Side-chain changes in a minibinder against an IrrE N-terminal-like domain-containing protein

The target is an IrrE N-terminal-like domain-containing protein from Methylophaga, and the sequence shown may be one domain of it.

Target sequence: MDVLLQSLLVWALTLTGYDDPGYLPKIEAVSHETLAIKLCDSDYCTAVAYYDSQTETIFYDNRMDLKTNDGARGFLLHEMVHFLQDKNAEIKPEDMDCQSRIAIEHEAYRVQQFFLKEHQKDTFQIDMAVAVLPSLCAEEGETVK

Starting binder, 82 residues: MTEAELLREGLERLKRRPGSNPELQRLAARAVRAAKRKKDPFDKIMSLIHAFQPLDLMGLPPSEEFVRNAEEIIEEVEERER

Computed backbone of the complex, before any changes:
């Protein structure tokens, strides 16, 4: 596990350019039911993985095969980007406007997207997320240009 | 492709997955039901996108409840794009 997390941290640092915080987040495998119930009933819901800034822990669905599934590794990489965002003061839930929320997720999906392409995985679900994100704040009016 | 067309294509691709895991399929449907209740469009659409992910990773099709609620969200997106 630590070897995988260190590798994903290197991927995240390289693709984002954030400063290395010098340590890894914690990681905990949880049941999908626990992940979905706890996280999907909140304002933030990730069906397969979630970074919690309060505990500095990545929670992930214990049914994901991290040893053989690069798609699953791609979702951990996505959450590693959130860890770096947290340590670089990019995440401020109370003060984050809609465009900043888009930027946070867009960055994480772009890193994940690149990783998946480098591993020759189908990226459609991630491509969809990247393409849809920019529209989520603009349909009600103009935002900062 | 429009946002609604992208979401619909994502849903259609999931329908073609061959596996079965009723427990995971029910939990994914619950996530979409919860997503449908959200007022903030960012949270609603992101919750829908997140609900696609476990099905895609595990090779599972969506349940009938999942599809029904997902299509309602997509129709809302379509109306905004009109």
């Amino acid at each position: 596990m630590d070897v995988l997390l260190q590798s994903l941290l290197v991927w995240a640092l390289t693709l984002t350019g954030y400063d290395d915080p010098g340590y890894l987040p914690k990681i905990e495998a949880v049941s999908h039911e626990t992940l979905a119930i706890k996280l999907c009933d909140s304002d933030y819901c990730t069906a397969v993985a979630y970074y919690d800034s309060q505990t500095e822990t990545i929670f992930y669905d214990n049914r994901m095969d991290l040893k053989t599934n690069d798609g699953a590794r791609g979702f951990l990489l996505h959450e590693m980007v959130h860890f770096l965002q947290d340590k670089n003061a990019e995440i401020k839930p109370e003060d984050m406007d809609c465009q900043s929320r888009i930027a946070i997720e867009h960055e994480a999906y772009r890193v994940q997207q690149f990783f998946l392409k480098e591993h020759q995985k189908d990226t459609f679900q991630i491509d969809m997320a990247v393409a849809v994100l920019p529209s989520l704040c603009a349909e009600e009016g103009e935002t900062v240009k | 492709m429009t946002e609604a067309e992208l979401l619909r294509e994502g849903l259609e691709r999931l329908k073609r997955r061959p596996g079965s895991n009723p427990e995971l399929q029910r939990l994914a449907a619950r996530a979409v039901r919860a997503a449908k209740r959200k007022k903030d469009p960012f949270d609603k659409i992101m919750s829908l996108i997140h609900a696609f992910q476990p099905l895609d990773l595990m090779g599972l099709p969506p349940s009938e409840e999942f599809v029904r609620n997902a299509e309602e969200i997509i129709e809302e997106v379509e109306e905004r794009e009109r």

All structures and effects described here are computed, and none has been confirmed by experiment.

(1) The first round applies p.Phe42Tyr to the starting binder, the initial template, and is computed to be unfavorable. Binder Phe42, on helix 3, lies against target Cys98, Arg101, Ile102, Leu133 and Leu136. Tyrosine keeps this arrangement except for Leu133. The only added group is a hydroxyl, which suggests that this largely nonpolar pocket accommodates a polar ring tip poorly. The change is dropped.

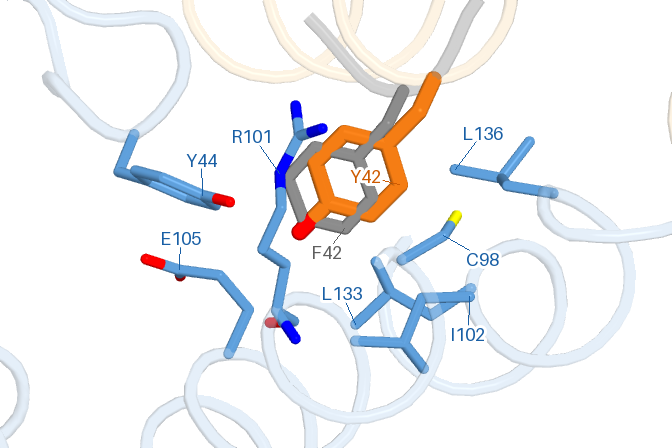
Binder change p.Phe42Tyr near target Cys98, Arg101, Ile102, Leu133 and Leu136, with the old side chain gray, the new one orange and target residues blue. Each close-up shows one of several predicted models, with close polar atoms joined by dashes; the text goes by what most predictions agree on, which may be fewer bonds.

(2) The pair p.His50Ser/p.Phe52Trp underperforms in silico by a wide margin. Both positions are on helix 3. In the template, His50 only grazes target Thr46, Ala47 and Tyr109, while Phe52 rests on target Gln125 and Met128. The variant cannot be placed reliably on the target, so its contacts are unknown. The larger indole may crowd the target helix, but its effect cannot be separated from that of the serine. Neither change is kept.

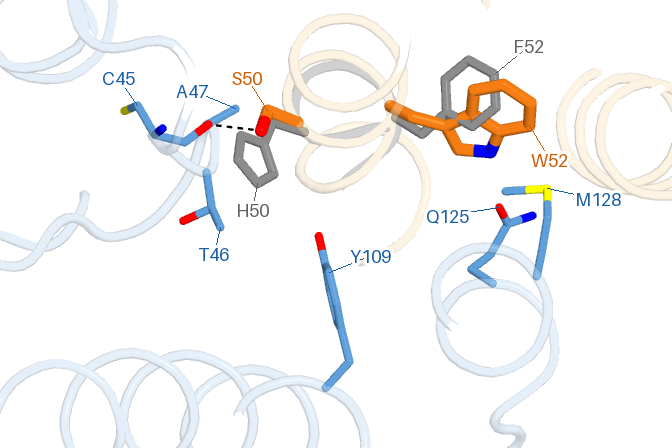
Binder changes p.His50Ser/p.Phe52Trp, with target Thr46, Ala47, Tyr109, Gln125 and Met128.

(3) The change p.Arg80Val is expected to hurt. Position 80 lies near the end of binder helix 4, and neither residue makes a lasting contact with the target. Elsewhere, binder Pro54 gains packing against target Thr46. The contacts do not explain the decline, and the template retains arginine.

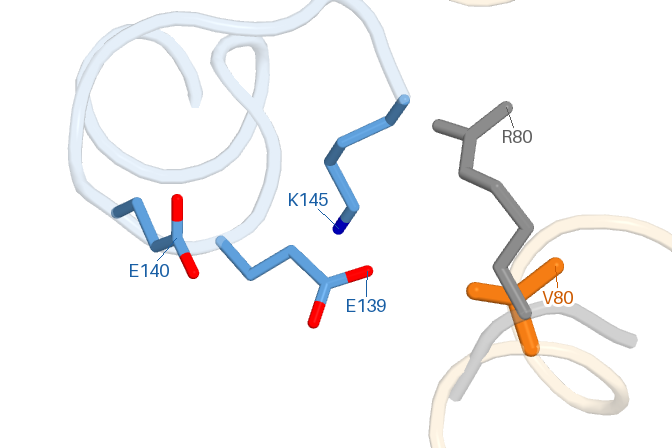
Binder change p.Arg80Val, with target Glu139, Glu140 and Lys145.

(4) With p.Gln53Lys, the result is computed to be strongly unfavorable. Binder Gln53, on helix 3, sits against target Phe75 and forms a hydrogen bond with target Tyr109. The lysine variant yields no dependable model of the complex. A neutral amide can both donate and accept hydrogen bonds, whereas lysine only donates and carries a charge that is costly to bury. That cost plausibly matters in this aromatic setting, and glutamine stays.

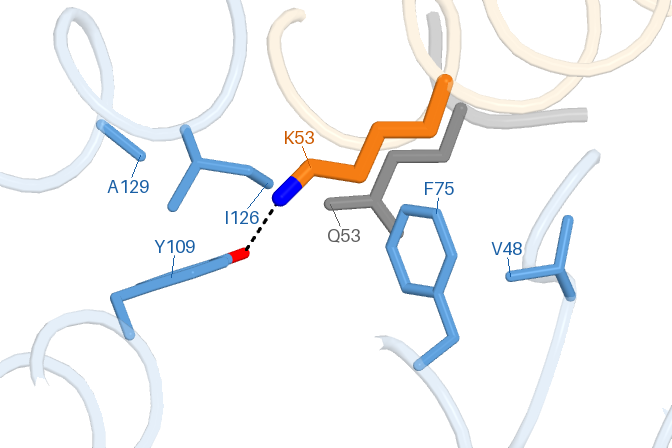
Binder change p.Gln53Lys, with target Val48, Phe75, Tyr109, Ile126 and Ala129.

(5) The change p.Phe52Lys greatly underperforms the template in silico. The lysine still lies along target Gln125 and adds a hydrogen bond to it, but gives up the phenyl ring's contact with target Met128. Binder Leu14 now meets target Gln125, binder His50 meets target Ala47, and binder Gln53 bonds to the backbone of target Val48. However, binder Arg13 loses its salt bridge to target Asp122, binder Met46 leaves target Leu136, and Gln53 loses its bond to target Tyr109.

These widespread shifts suggest that Phe52 helps seat the whole binder. Together with the tryptophan variant of round 2, the result is consistent with a preference for a nonpolar side chain of about phenylalanine's size. Phe52 is retained.

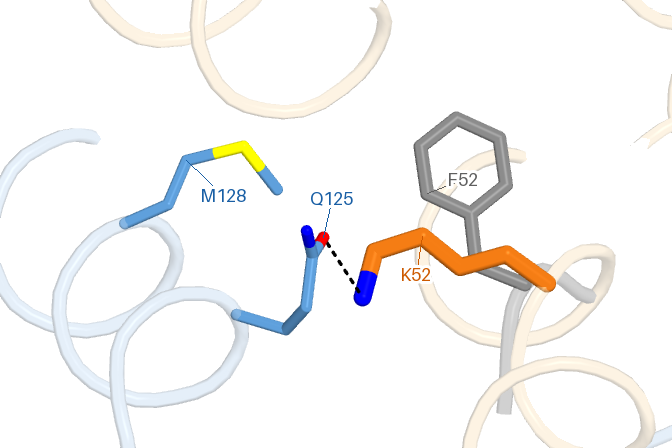
Binder change p.Phe52Lys, with target Gln125 and Met128.

(6) In this round, p.Asp43Phe/p.Ser47Tyr is expected to hurt. Both changes fall on helix 3. Binder Asp43 forms a salt bridge with target Arg101, and phenylalanine finds no stable partner in its place. Tyr47 reaches target Cys40 and Cys45, which serine does not, and binder Pro54 picks up target Thr46. The added packing may fail to repay the lost charge pair, or either ring may be unwelcome in itself. The pair is discarded.

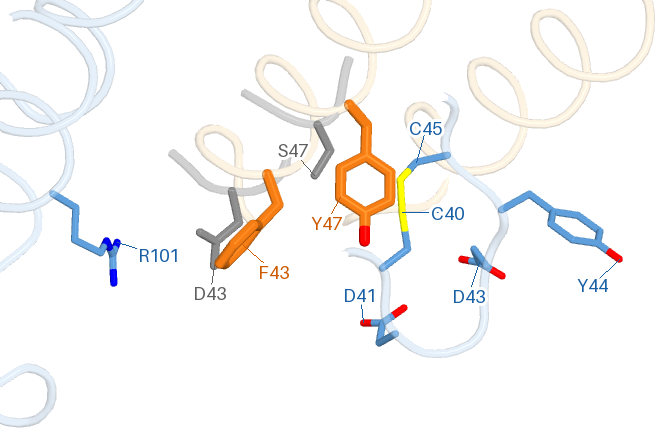
Binder changes p.Asp43Phe/p.Ser47Tyr, with target Cys40, Cys45 and Arg101.

(7) The combination p.Leu27Val/p.Asp43Glu performs on a par with the template in silico. On binder helix 2, Val27 touches target His32 just as leucine does. Glu43 keeps the negative charge but only brushes target Arg101. Unless the two changes offset each other, a close salt bridge from position 43 appears dispensable, so its loss may not be the whole explanation for round 6. The template is unchanged.

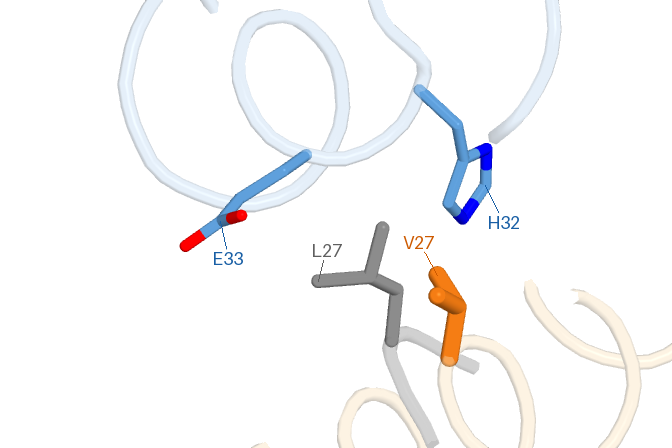
Binder change p.Leu27Val, with target His32 and Glu33.

(8) For p.Leu14Ser/p.Arg80Tyr, the effect is computed to be highly unfavorable. Binder Leu14, on helix 1, makes only marginal contact with target Gln125, and Arg80 has no persistent partner on the target. The variant has no trustworthy binding geometry, and such sparse original contacts do not account for that. Leucine may support the binder's own fold, although replacing Arg80 alone is also unfavorable in round 3. Both changes are dropped.

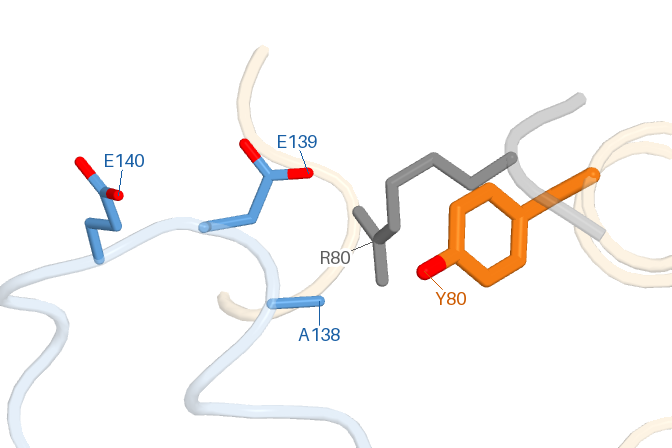
Binder change p.Arg80Tyr, with target Ala138, Glu139 and Glu140.

(9) The pair p.Gly10Thr/p.Leu57Thr is expected to hurt severely. The backbone of binder Gly10, on helix 1, forms a hydrogen bond with target Gln125. Binder Leu57, on helix 3, fills a nonpolar patch formed by target Met64, Gly71, Ala72 and Phe75. With both threonines present, the binder's placement becomes uncertain. A branched side chain could obstruct the close approach at position 10, and a shorter, more polar one could leave the patch at position 57 underfilled. Either could be responsible, and neither is adopted.

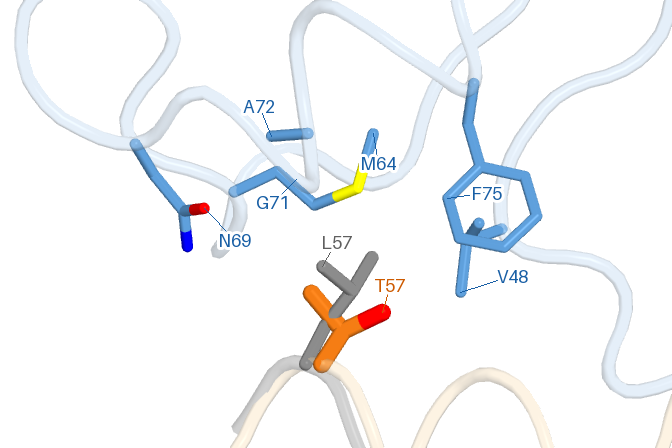
Binder change p.Leu57Thr, with target Val48, Met64, Gly71, Ala72 and Phe75.

(10) The change p.Leu27Glu outperforms the template in silico by a wide margin. Glutamate preserves the contact of leucine with target His32 and adds a salt bridge to target Arg63. Binder Glu23 loses its own bridge to that arginine, so Arg63 in effect changes partners.

Position 27 is probably the better place for this charge pair, since Glu23 lies near the like-charged target Glu33 in the starting model. The reading also fits round 7, where valine touches His32 but offers no charge and the design does not improve. This variant becomes the template.

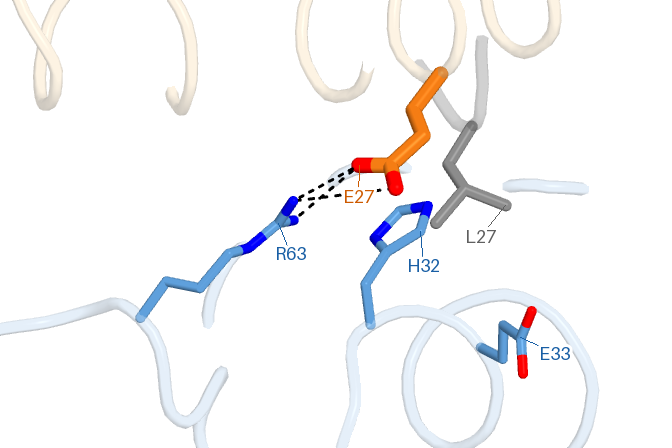
Binder change p.Leu27Glu, with target His32, Glu33 and Arg63.

(11) On the new template, p.Leu24Ala is computed to be neutral. Binder Leu24, on helix 2, lies against target Arg63, which alanine scarcely reaches. Binder Met58 also loses contact with target Met64, while binder Asp56 is no longer close to the like charge of target Asp122. The lost packing may be minor, or may be balanced by reduced repulsion. Leucine is kept.

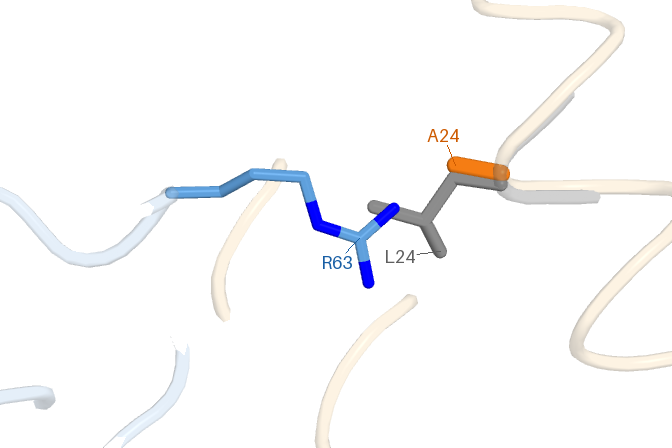
Binder change p.Leu24Ala, with target Arg63.

(12) No appreciable effect is expected from p.Glu81Gln. The position is at the end of binder helix 4, and neither the acid nor the amide engages the target consistently. This fits a charge that plays little part in the interface, and the template stands.

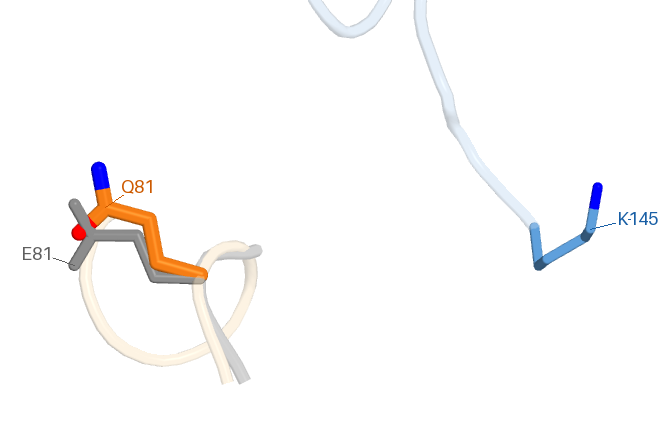
Binder change p.Glu81Gln, with target Lys145.

(13) The pair p.Met58Asn/p.Arg80Glu roughly matches the template in silico. Binder Met58, on helix 3, contacts target Arg63 and Met64, and the shorter, polar asparagine holds neither. Arg80 just brushes target Glu139 in this template, whereas Glu80 has no regular partner. Binder Ala34 gains a contact with target Tyr44. Barring compensation, the methionine's packing seems to contribute little. Tolerance of a charge reversal at position 80 also argues against lost positive charge as the explanation for round 3. Neither change is carried forward.

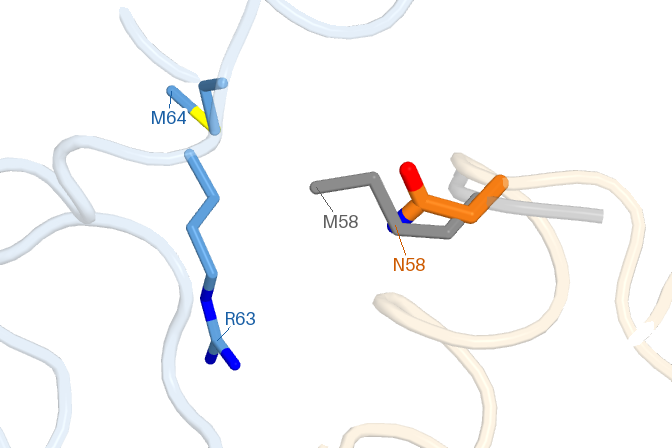
Binder change p.Met58Asn, with target Arg63 and Met64.

(14) The combination p.Glu3Ser/p.Pro54Ala is computed to be favorable. On helix 1, Ser3 keeps both the packing against target Val132 and the hydrogen bond to target Ser135 that glutamate makes. On helix 3, Ala54 only skims target Thr46 and Val48, which proline presses against. Nearby, binder Gln53 gains packing with target Tyr109 and Ile126, and binder Leu57 with target Phe75. Binder Asp56 is no longer near target Asp122, although binder Met46 loses target Leu133 and binder Phe52 loses target Gln125.

Alanine restores a backbone hydrogen-bond donor that proline lacks, and may let helix 3 settle better around Gln53 and Leu57. Serine makes the same contacts as glutamate with a shorter, uncharged side chain. Neither change is tested alone, so the gain belongs to the pair, and both enter the template.

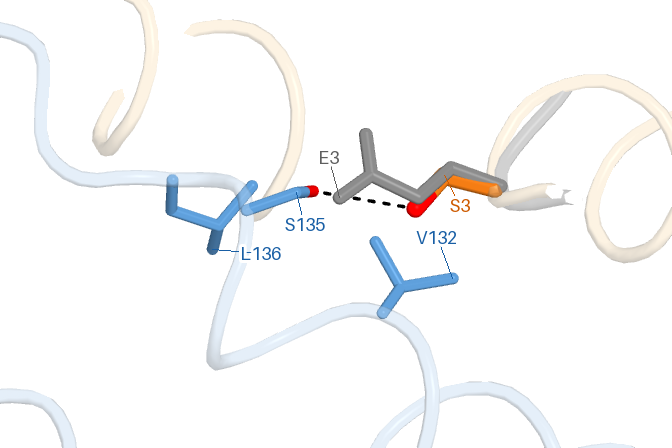
Binder change p.Glu3Ser, with target Val132, Ser135 and Leu136.

(15) The change p.Arg30Lys is expected to make little difference. At this helix 2 position, both long, positively charged side chains lie against target Tyr44, so the guanidinium group does not appear essential. Binder Asp56 again comes close to target Asp122, with no evident net penalty. Arginine remains.

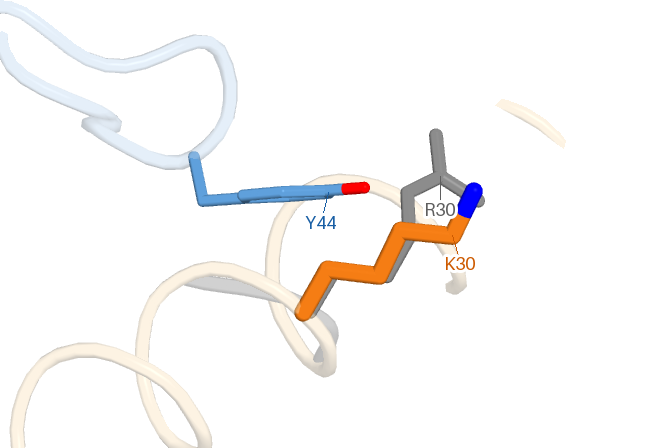
Binder change p.Arg30Lys, with target Tyr44.

(16) With p.Ile45Leu/p.Asp56Val, both on helix 3, the binder underperforms markedly in silico. Leu45 keeps the contact of isoleucine with target Leu136 and adds target Val132, and Val56 lies against target Gln125 as aspartate does. Binder Met46 gains target Glu105, and binder Phe52 regains Gln125. Against this, binder Ile49 loses target Met128, binder Gln53 loses target Ile126, and the salt bridge from binder Arg13 to target Asp122 breaks, as in round 5. The altered side-chain shapes may shift the binder enough to loosen these contacts, but the responsible change cannot be identified. The pair is not kept.

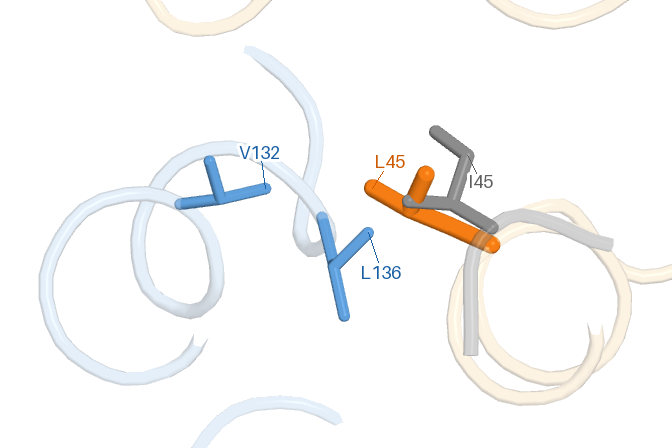
Binder change p.Ile45Leu, with target Val132 and Leu136.

The best design overall is the template from round 14, carrying p.Glu3Ser/p.Leu27Glu/p.Pro54Ala. It far outperforms the starting binder in silico, and its interface is predicted with confidence.

Final binder sequence: MTSAELLREGLERLKRRPGSNPELQREAARAVRAAKRKKDPFDKIMSLIHAFQALDLMGLPPSEEFVRNAEEIIEEVEERER

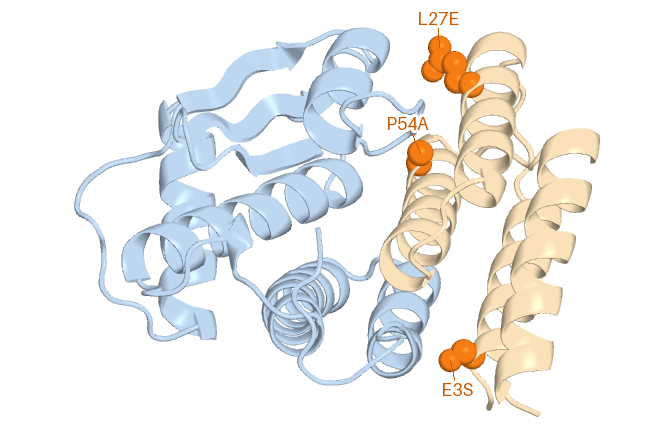
The final complex, with the target pale blue, the binder pale orange and the side chains that differ from the start shown as orange spheres.

Against this target, the predictions favor an interface carried mainly by binder helix 3. They favor phenylalanine at position 42 against target Ile102 and Leu136, phenylalanine at 52 on target Met128, and a neutral amide at 53 bonded to target Tyr109. In the final model, nonpolar Ile45, Met46 and Ile49 cover the target helix from Met128 to Leu136, and Leu57 fills the patch around target Phe75, though none of these is tested alone.

On helix 2, the clearest predicted gain comes from glutamate at position 27, touching target His32 and paired with target Arg63. The modelled interface also retains binder Gly10 close to target Gln125, binder Arg13 paired with target Asp122, and acidic binder residues 40 and 43 facing target Arg101. Serine at 3 and alanine at 54 are favored together, while positions 24, 30, 58 and 81 appear tolerant of the changes tried.

The predictions argue against tyrosine at 42, lysine at 52 or 53, and valine at 80. They also disfavor the paired changes at 50 and 52, 43 and 47, 14 and 80, 10 and 57, and 45 and 56. New local contacts are not expected to help when they come at the cost of established ones across the interface.